Mutations at the interface of a nanobody and a bacterial HEPN domain

The target is a bacterial HEPN domain-containing protein, and the binder is a nanobody of 112 residues, numbered sequentially rather than by an antibody scheme. All structures here are models, and every effect on binding is a prediction drawn from them, not a measurement.

Target sequence: MQKTIDYWLEEAEEASKVADHLFEKKDFSYSLFFGHLAVEKIIKAIYIKKRNEHAPQIHNLVRLAEQAGIALSAEQKETLIIITAFNLESRYPDEKRSFRIKCTEQYTKVELTKIREVIKWLKSIMQS

Starting design: EVQLVESGGGLVQAGGSLRLSCVASGITRFSLLVAWYRQPPGNERDWVATILDEDLYYADSVKGRFTVSRDNAKNTLYLQMNSLEPEDTATYYCWDKLGNIWGQGTLVTVSS

Co-folded model of the target and the binder:
């Protein structure tokens, strides 16, 4: 299982790097989508470490974190709900255009900052 | 132009119920992520409940007493509030993430 944990952590790092590169290229909605993927992959690594089982294929970050045994404050839960929406709104045709328009540089910068704080927090759980 | 209008607030005795509505105009429908917040007098705005696609989320303080729902045909978001307590006194706001739009709020006052 340790090789699988390391795989997800490496995939999370790659997703985070892609999110940063997309931000630099002004592809803001895709940047947030990859930000979600980075968080998801770290939660999967935590799940495997704590449960010694394969992680479920769940994109809802709150549900995944709870199944991984991660305690969530109200603020953390709300943040994970918002980050989960970056995945869902990118997938639906009717929502994709509106999401892309809403994702200005300033909006995306604020949301990426929140994502980086979540990643830092999740990595601290992973290393404890 | 998109506007959100809350209604259904008022004065109610403790233990009572109210149903709040939030109607969106100028848009085809609410986004996948919609929420209710409340601002108690003299305090900051607190999260109450969220709908993300089909999933429902509640703050611990309202879980079991409040129910959030939506009616896509009427383009309306609802908050059913039961077993109201004086601590539920606040101005209630709906929010649509996609437009980053807040309503003007509807006041709920719960008397002891």
């Amino acid at each position: 299982m340790q090789k699988t944990i390391d795989y997800w952590l490496e995939e999370a790092e790659e997703a985070s790097k892609v999110a940063d590169h997309l931000f630099e290229k002004k592809d803001f909605s895709y940047s947030l989508f990859f930000g979600h993927l980075a968080v998801e992959k770290i939660i999967k690594a935590i799940y495997i470490k704590k449960r010694n089982e394969h992680a479920p294929q769940i994109h809802n970050l709150v549900r995944l974190a709870e199944q991984a045994g991660i305690a969530l404050s109200a603020e953390q839960k709300e943040t994970l709900i918002i980050i989960t929406a970056f995945n869902l709104e990118s997938r639906y045709p009717d929502e994709k255009r509106s999401f892309r328009i809403k994702c200005t540089e300033q909006y995306t910068k604020v949301e990426l900052t929140k994502i980086r704080e979540v990643i830092k927090w999740l990595k601290s759980i992973m290393q404890s | 132009e998109v506007q959100l209008v809350e209604s259904g607030g008022g004065l109610v005795q403790a233990g009572g119920s109210l149903r709040l509505s939030c109607v969106a105009s100028g848009i085809t429908r609410f986004s996948l992520l919609v929420a209710w917040y409340r601002q108690p007098p003299g305090n900051e705005r607190d999260w109450v409940a969220t709908i993300l696609d089909e999933d429902l989320y509640y703050a611990d303080s309202v879980k079991g007493r409040f129910t959030v729902s939506r009616d896509n045909a009427k383009n309306t978001l609802y908050l059913q509030m039961n077993s109201l307590e004086p601590e539920d006194t606040a101005t209630y706001y709906c929010w649509d993430k996609l437009g980053n739009i807040w309503g003007q709020g509807t006041l709920v006052t719960v008397s002891s």

The starting design lies against a largely helical surface. Its framework residues Tyr37 and Trp47 cover the target's Glu78 and Ile81. In CDR1, Leu32 and Leu33 meet the target's Ile82, Ala85, Leu88 and Tyr92, while Arg29 pairs with the target's Asp94 and Glu95. CDR2 stretches from the target's Asn60 and Arg63 to its Leu88, and CDR3 reaches the target's Phe86, Phe99 and Tyr107. Each mutant is built on, and compared with, the best design so far, called the incumbent.

1. When Glu54Gly + Lys97Ser is introduced into the starting design, predicted binding improves. In CDR3, Lys97 lies against the target's Phe86 and hydrogen-bonds to its Tyr107, whereas serine makes a backbone hydrogen bond to the target's Lys102. Position 54 has no lasting contact either way. Elsewhere, the binder's Asp60 gains a salt bridge to the target's Lys77. Removing a positive charge near Lys102 may help, though neither mutation is tested alone. Both are kept.

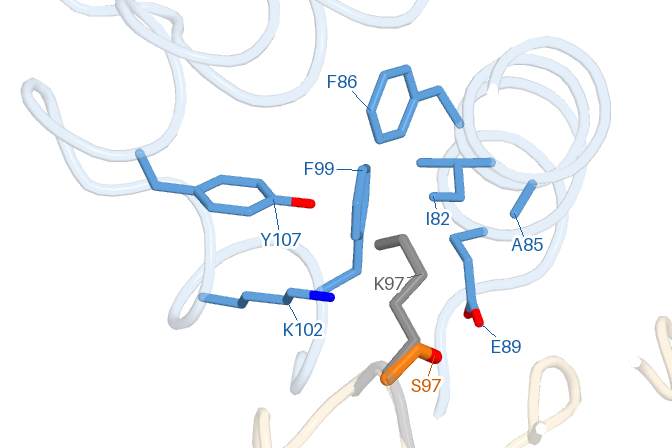
Lys97Ser beside the target's Phe86, Lys102 and Tyr107, with the old side chain gray, the new one orange and target residues blue. Here and below, any dashes link polar atoms that lie close in one sampled model; the discussion ignores those that don't recur across predictions.

2. The Leu52Met + Tyr57Trp mutant is predicted to bind far worse. In the incumbent's CDR2, Leu52 rests on the target's Ile81, Thr84, Ala85 and Leu88, and Tyr57 meets its Asn60, Val62 and Ile81. The longer methionine or bulkier tryptophan may fit poorly, but the mutant cannot be placed reliably, so the cause stays open. The incumbent stands.

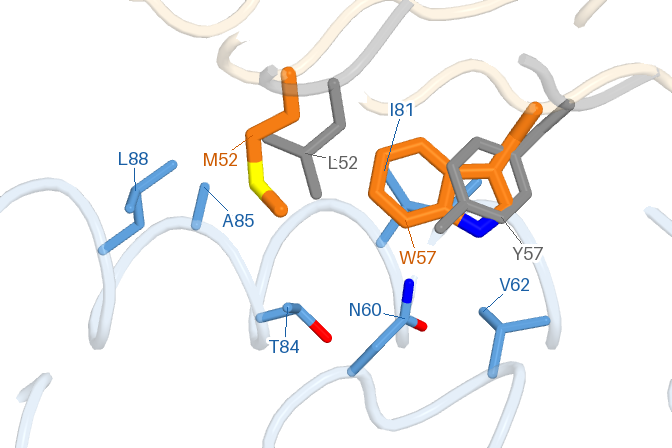
Leu52Met + Tyr57Trp with the target's Asn60, Val62, Ile81 and Leu88.

3. For Thr28Pro + Tyr57Phe, predicted binding is higher. Phenylalanine gives up the tyrosine's hydrogen bond to the target's Asn60 but still touches that residue, Val62 and Ile81, so the hydroxyl appears dispensable. Position 28 makes no regular contact, although proline could stiffen CDR1, where Leu32 now settles against the target's Tyr92 and Glu95. The pair is carried forward.

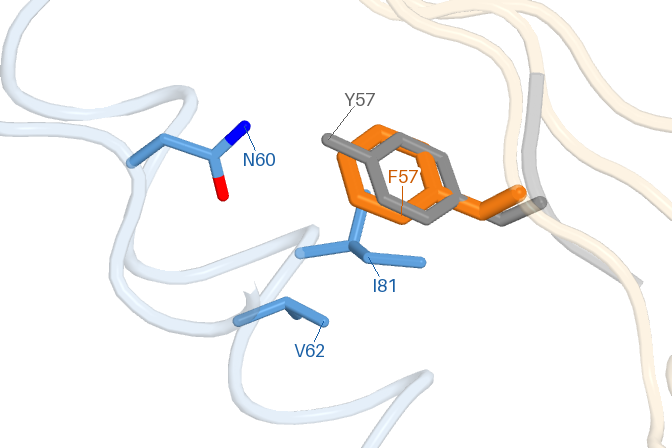
Tyr57Phe with the target's Asn60, Val62 and Ile81.

4. Within the binder, Gly99His increases the computed affinity. Glycine only grazes the target's Lys102, and histidine has no persistent contact. Its neighbors gain, however: Ser97 adds a hydrogen bond to Lys102, and Leu98 lies against the target's Glu95 and Phe99. The effect is probably indirect, with the loss of a flexible glycine helping to shape CDR3. His99 is retained.

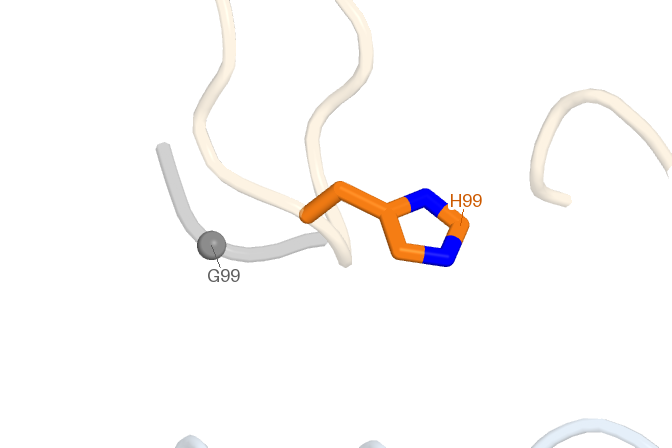
Gly99His, with no target residue near enough to be drawn.

5. With Ser97Tyr + Leu98Tyr, the incumbent is predicted to be outperformed. Tyr97 keeps the serine's backbone bond to the target's Lys102, spreads over its Ile82, Ala85 and Phe99, and hydrogen-bonds to its Tyr107. Tyr98, like leucine, touches the target's Glu95 and Phe99, and adds a hydrogen bond to the backbone of its Ala85. Tyrosine plausibly suits both sites by covering nonpolar surface while offering a polar tip. The binder's Leu32 also gains a backbone bond to Glu95. This mutant becomes the incumbent.

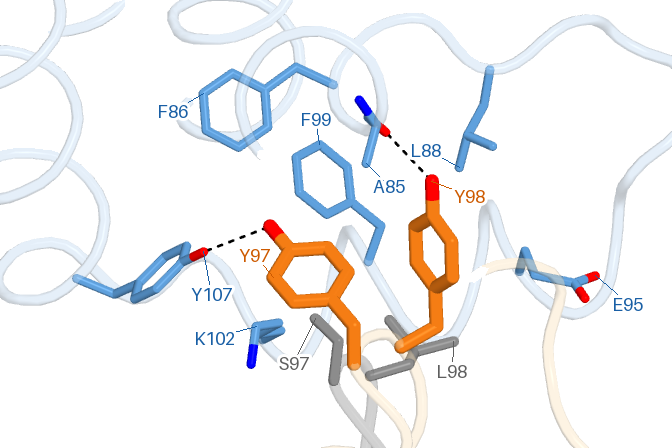
Ser97Tyr + Leu98Tyr among the target's Ala85, Glu95, Phe99, Lys102 and Tyr107.

6. Introduce Arg29Lys + Thr50Ser, and the prediction is an improvement in binding. Lysine drops the salt bridges that Arg29 makes with the target's Asp94 and Glu95, and Ser50 only brushes the target's Ile81, on which threonine rests. Meanwhile the binder's Leu33 reaches Ile81, and Tyr58 gains a backbone bond to the target's Lys77. The mutated residues' own contacts do not explain the gain, which may reflect a small reseating. Both mutations stay.

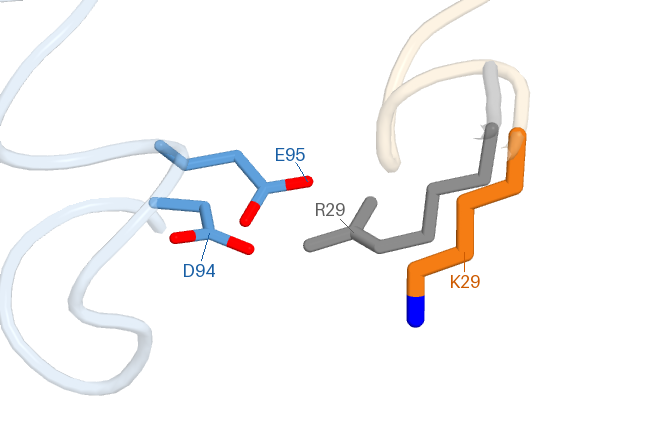
Arg29Lys with the target's Asp94 and Glu95.

7. When Ser31Asp + Tyr97Arg enters the incumbent, predicted binding is greatly weakened. Serine sits against the target's Glu95, and aspartate brings a like charge close to both that residue and Glu89. Arg97 pairs with the target's Glu89, but lies near its positive Lys102 and loses the tyrosine's nonpolar contacts and bond to Tyr107. Repulsion and lost packing could both contribute. Neither mutation is kept.

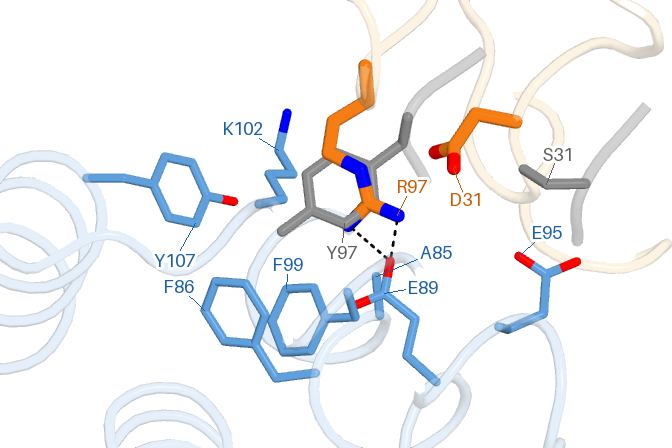
Ser31Asp + Tyr97Arg with the target's Glu89, Glu95, Phe99 and Lys102.

8. The Ser31His + Asp55Glu mutant is expected to bind worse. His31 hydrogen-bonds to the target's Glu95, while Glu55 keeps the aspartate's bond to the target's Asn60 and adds a salt bridge to its Arg63. However, the binder's Leu32 loses its backbone bond to Glu95, and Trp95 and Tyr97 leave the target's Ile82. The new polar contacts apparently fail to repay these losses, and the mutant is set aside.

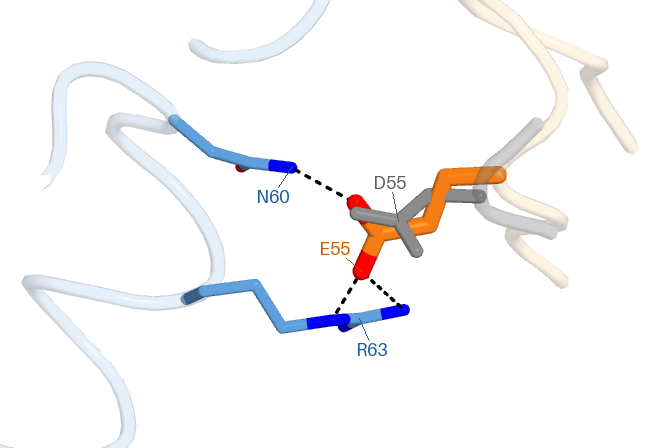
Asp55Glu with the target's Asn60 and Arg63.

9. For Ser31Val + Leu32Phe, modeled binding is lower. Valine extends the contact of position 31 from the target's Glu95 to its Tyr92. Phenylalanine keeps the leucine's contacts with the target's Leu88 and Tyr92 and adds Ala85, but loses Glu95, backbone bond included. The larger side chains may shift CDR1 from its preferred seat. Ser31 and Leu32 remain.

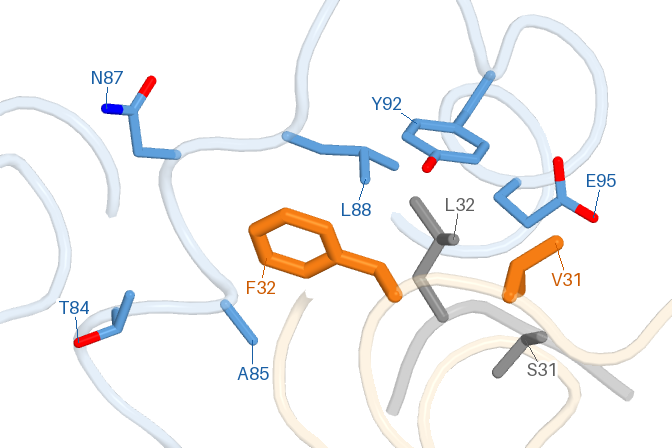
Ser31Val + Leu32Phe with the target's Ala85, Leu88, Tyr92 and Glu95.

10. In the binder, Asp55Glu + Tyr97Glu decreases the predicted affinity. Glu55 again adds a salt bridge to the target's Arg63. Glu97 pairs with the target's Lys102 but approaches its Glu89, and forfeits the tyrosine's broad contact. This mirrors Arg97: with opposite charges flanking the site, either sign seems to meet a repelling neighbor. The incumbent is unchanged.

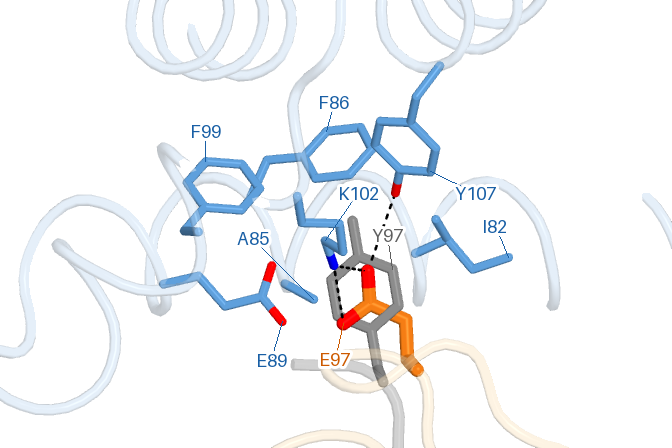
Tyr97Glu with the target's Ile82, Glu89, Phe99 and Lys102.

11. If Tyr58Leu + Asn100Ile is made, the incumbent is predicted to remain the better binder. Position 58 keeps its bond to the target's Lys77, which uses the binder's backbone. In CDR3, isoleucine cannot reproduce the hydrogen bond from Asn100 to the target's Lys102. That is the more visible loss, but the CDR1 contacts of Ser31 and Leu32 with the target's Glu95 also suffer. Both mutations are dropped.

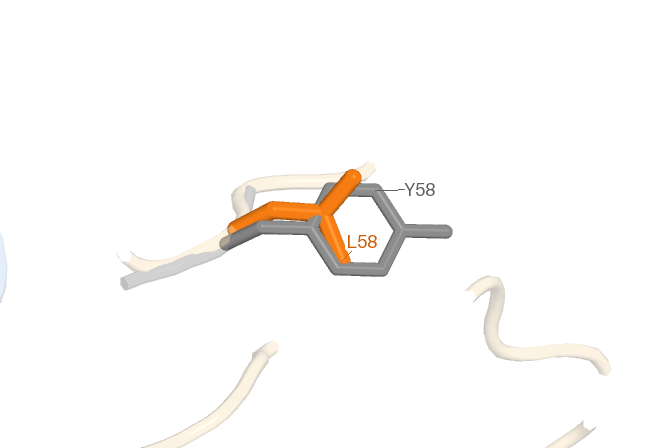
Tyr58Leu, with no target residue within drawing range.

12. Introduce Leu52Arg + Asp55Thr, and a steep decline in binding is predicted. The incumbent's Leu52 lies on the target's Ile81 and Thr84, and Asp55 hydrogen-bonds to its Asn60. Arginine would put a charge on a largely nonpolar patch, while threonine removes an acid near the target's Arg63. No trustworthy placement emerges to test either idea, and the mutant is discarded.

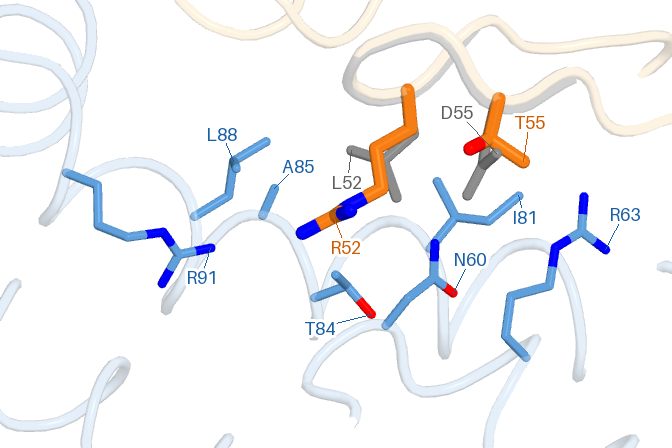
Leu52Arg + Asp55Thr, overlaid on the earlier design's pose, with the target's Asn60, Arg63, Ile81 and Thr84.

13. When Phe57Asp + Tyr58Ser is introduced, predicted binding is essentially unchanged. Aspartate still touches the target's Val62 and Ile81, and replaces the ring's contact with the target's Arg63 by a salt bridge, which may offset its smaller surface. Ser58 preserves the backbone bond to the target's Lys77. Neither ring appears indispensable, but without a gain the incumbent stays.

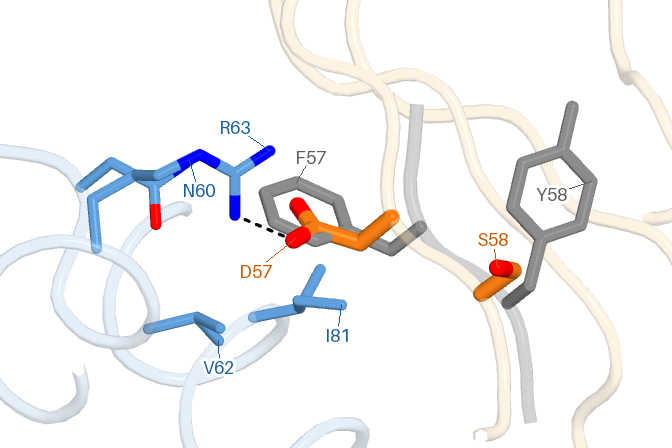
Phe57Asp + Tyr58Ser with the target's Asn60, Val62, Arg63 and Ile81.

14. The Leu56Gln + Asn100Leu mutant binds far worse in the prediction. Gln56 loses the backbone bond that leucine makes to the target's Arg63. Leu100 leans on the target's Lys102 without the asparagine's hydrogen bond, and the binder's Tyr97 loses its backbone bond to that lysine too. Loosening CDR2 and CDR3 together may account for the size of the drop. The pair is not adopted.

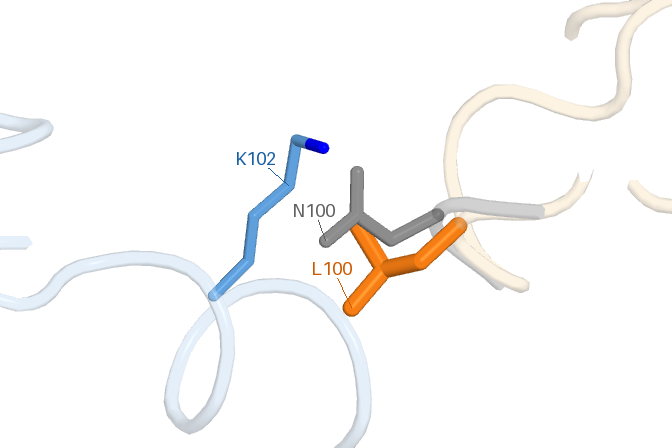
Asn100Leu beside the target's Lys102.

15. For Ser31Arg + Asp55Asn, computed binding is lower. Arginine still touches the target's Glu95 and adds a salt bridge to its Asp94. Asn55 loses the aspartate's hydrogen bond to the target's Asn60 and makes only glancing contact there and at Arg63. An exposed salt bridge competes with water and may be worth little, though either mutation could be responsible. The incumbent holds.

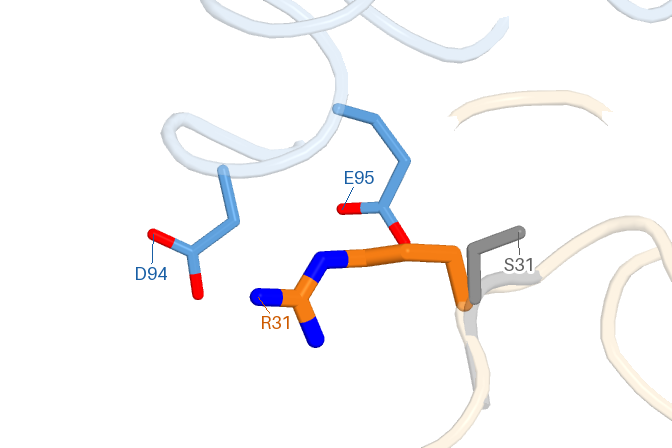
Ser31Arg with the target's Asp94 and Glu95.

16. Within the binder, Tyr97Val sharply decreases the predicted affinity. Valine scarcely reaches the target's Lys102, and the tyrosine's contacts with its Ile82, Ala85, Phe99 and Tyr107 vanish. The binder's Ser31, Leu32 and Trp95 lose contacts as well. This lone mutation isolates the value of Tyr97 and suggests that hydrophobicity without reach is insufficient here. Tyrosine stays.

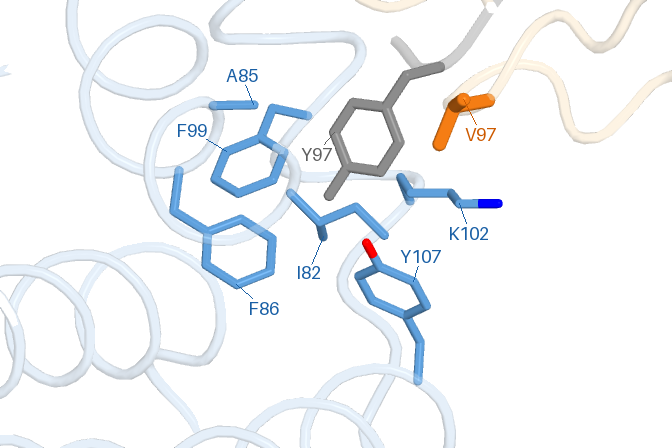
Tyr97Val with the target's Ile82, Ala85, Phe99, Lys102 and Tyr107.

17. If Tyr98Gly + Asn100Asp is made, the incumbent is expected to be the stronger binder. Glycine gives up the tyrosine's bond to the backbone of the target's Ala85 and its contacts with Glu89, Glu95 and Phe99. Asp100, despite its complementary charge, only skims the target's Lys102, to which asparagine hydrogen-bonds. Either loss could explain the result, and neither mutation is retained.

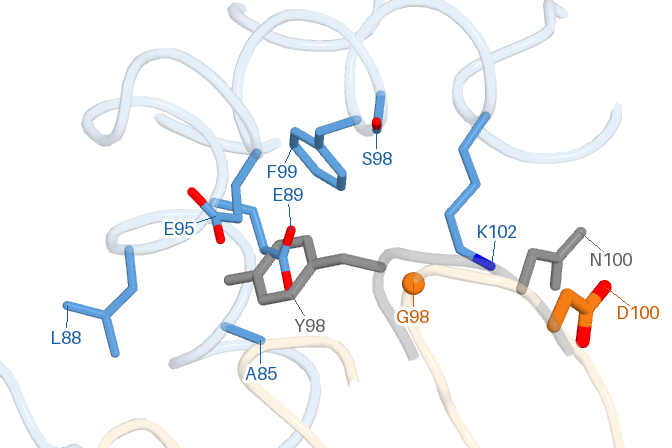
Tyr98Gly + Asn100Asp with the target's Ala85, Glu95, Phe99 and Lys102.

18. Introduce Leu33Tyr + Asp53Asn, and no real shift in binding is predicted. Tyrosine widens the leucine's contact from the target's Ile81 to its Ile82 and Ala85. Asn53 stays on the target's Leu88 and adds a hydrogen bond to its Tyr92. The binder's Trp95 leaves Ile82, however, so the new ring may partly take over surface that was already covered. The incumbent is kept.

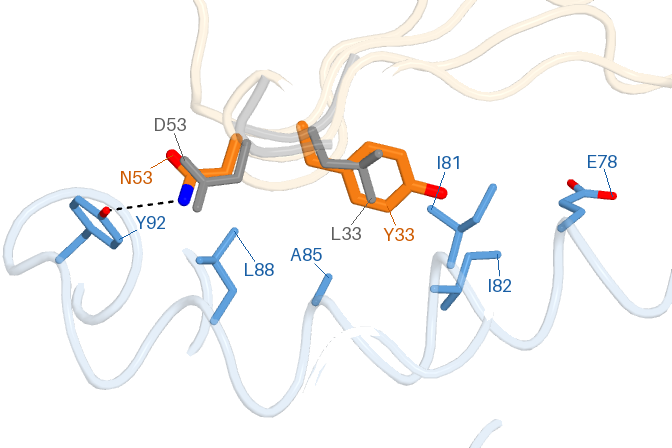
Leu33Tyr + Asp53Asn with the target's Ile81, Ile82, Ala85, Leu88 and Tyr92.

19. When Tyr98Arg + Asn100Asp is introduced, predicted binding is weakened. Arginine forms salt bridges with the target's Glu89 and Asp94 but abandons the tyrosine's contacts with its Ala85 and Phe99. Asp100 again lacks the bond to the target's Lys102. Since this mutant and the Gly98 mutant share Asp100, neither isolates the cost of losing Tyr98. The incumbent remains.

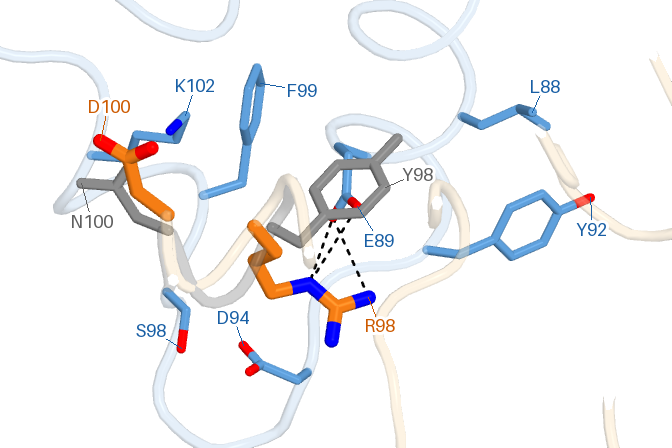
Tyr98Arg + Asn100Asp with the target's Glu89, Asp94, Phe99 and Lys102.

The best design overall is mutant 6, which differs from the start by Thr28Pro + Arg29Lys + Thr50Ser + Glu54Gly + Tyr57Phe + Lys97Tyr + Leu98Tyr + Gly99His. It is predicted to bind far better than the starting design, and its interface is modeled with confidence.

Final design: EVQLVESGGGLVQAGGSLRLSCVASGIPKFSLLVAWYRQPPGNERDWVASILDGDLFYADSVKGRFTVSRDNAKNTLYLQMNSLEPEDTATYYCWDYYHNIWGQGTLVTVSS

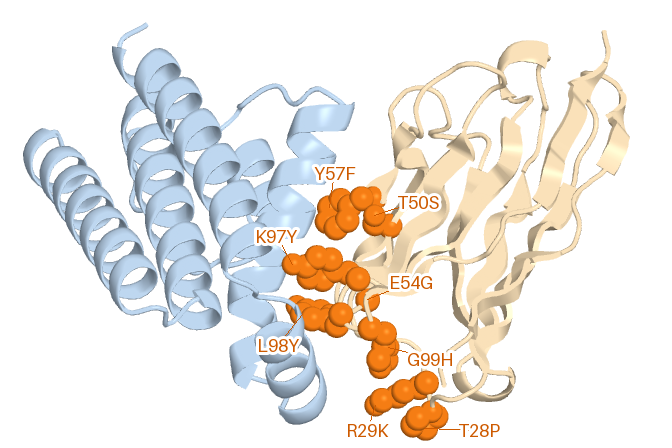
The whole final complex, with the target pale blue, the binder pale orange and side chains that differ from the start as orange spheres.

For this target, the predictions favor covering the nonpolar surface at Ile81, Ile82, Ala85, Leu88 and Phe99 while hydrogen-bonding around it. The clearest preference is for tyrosine at binder position 97, spanning the target's Ile82, Phe99, Lys102 and Tyr107. Supporting evidence, mostly from paired mutations, favors another tyrosine at 98, histidine over glycine at 99, and asparagine at 100 to bond with Lys102.

In the binder's CDR1, the models prefer a small serine at 31 and leucine at 32, with its backbone bond to the target's Glu95. In CDR2 they favor leucine at 52 and 56 and aspartate at 55, while positions 57 and 58 tolerate small polar residues, at least together. The framework's Tyr37, Trp47 and Asp60 hold the target's Glu78, Ile81 and Lys77, but are never varied.

The predictions argue against a charge or a short branched side chain at binder position 97 and, less certainly, against an acid at 31 or a longer residue at 52. Above all, they discourage buying a salt bridge at the cost of existing packing or backbone hydrogen bonds.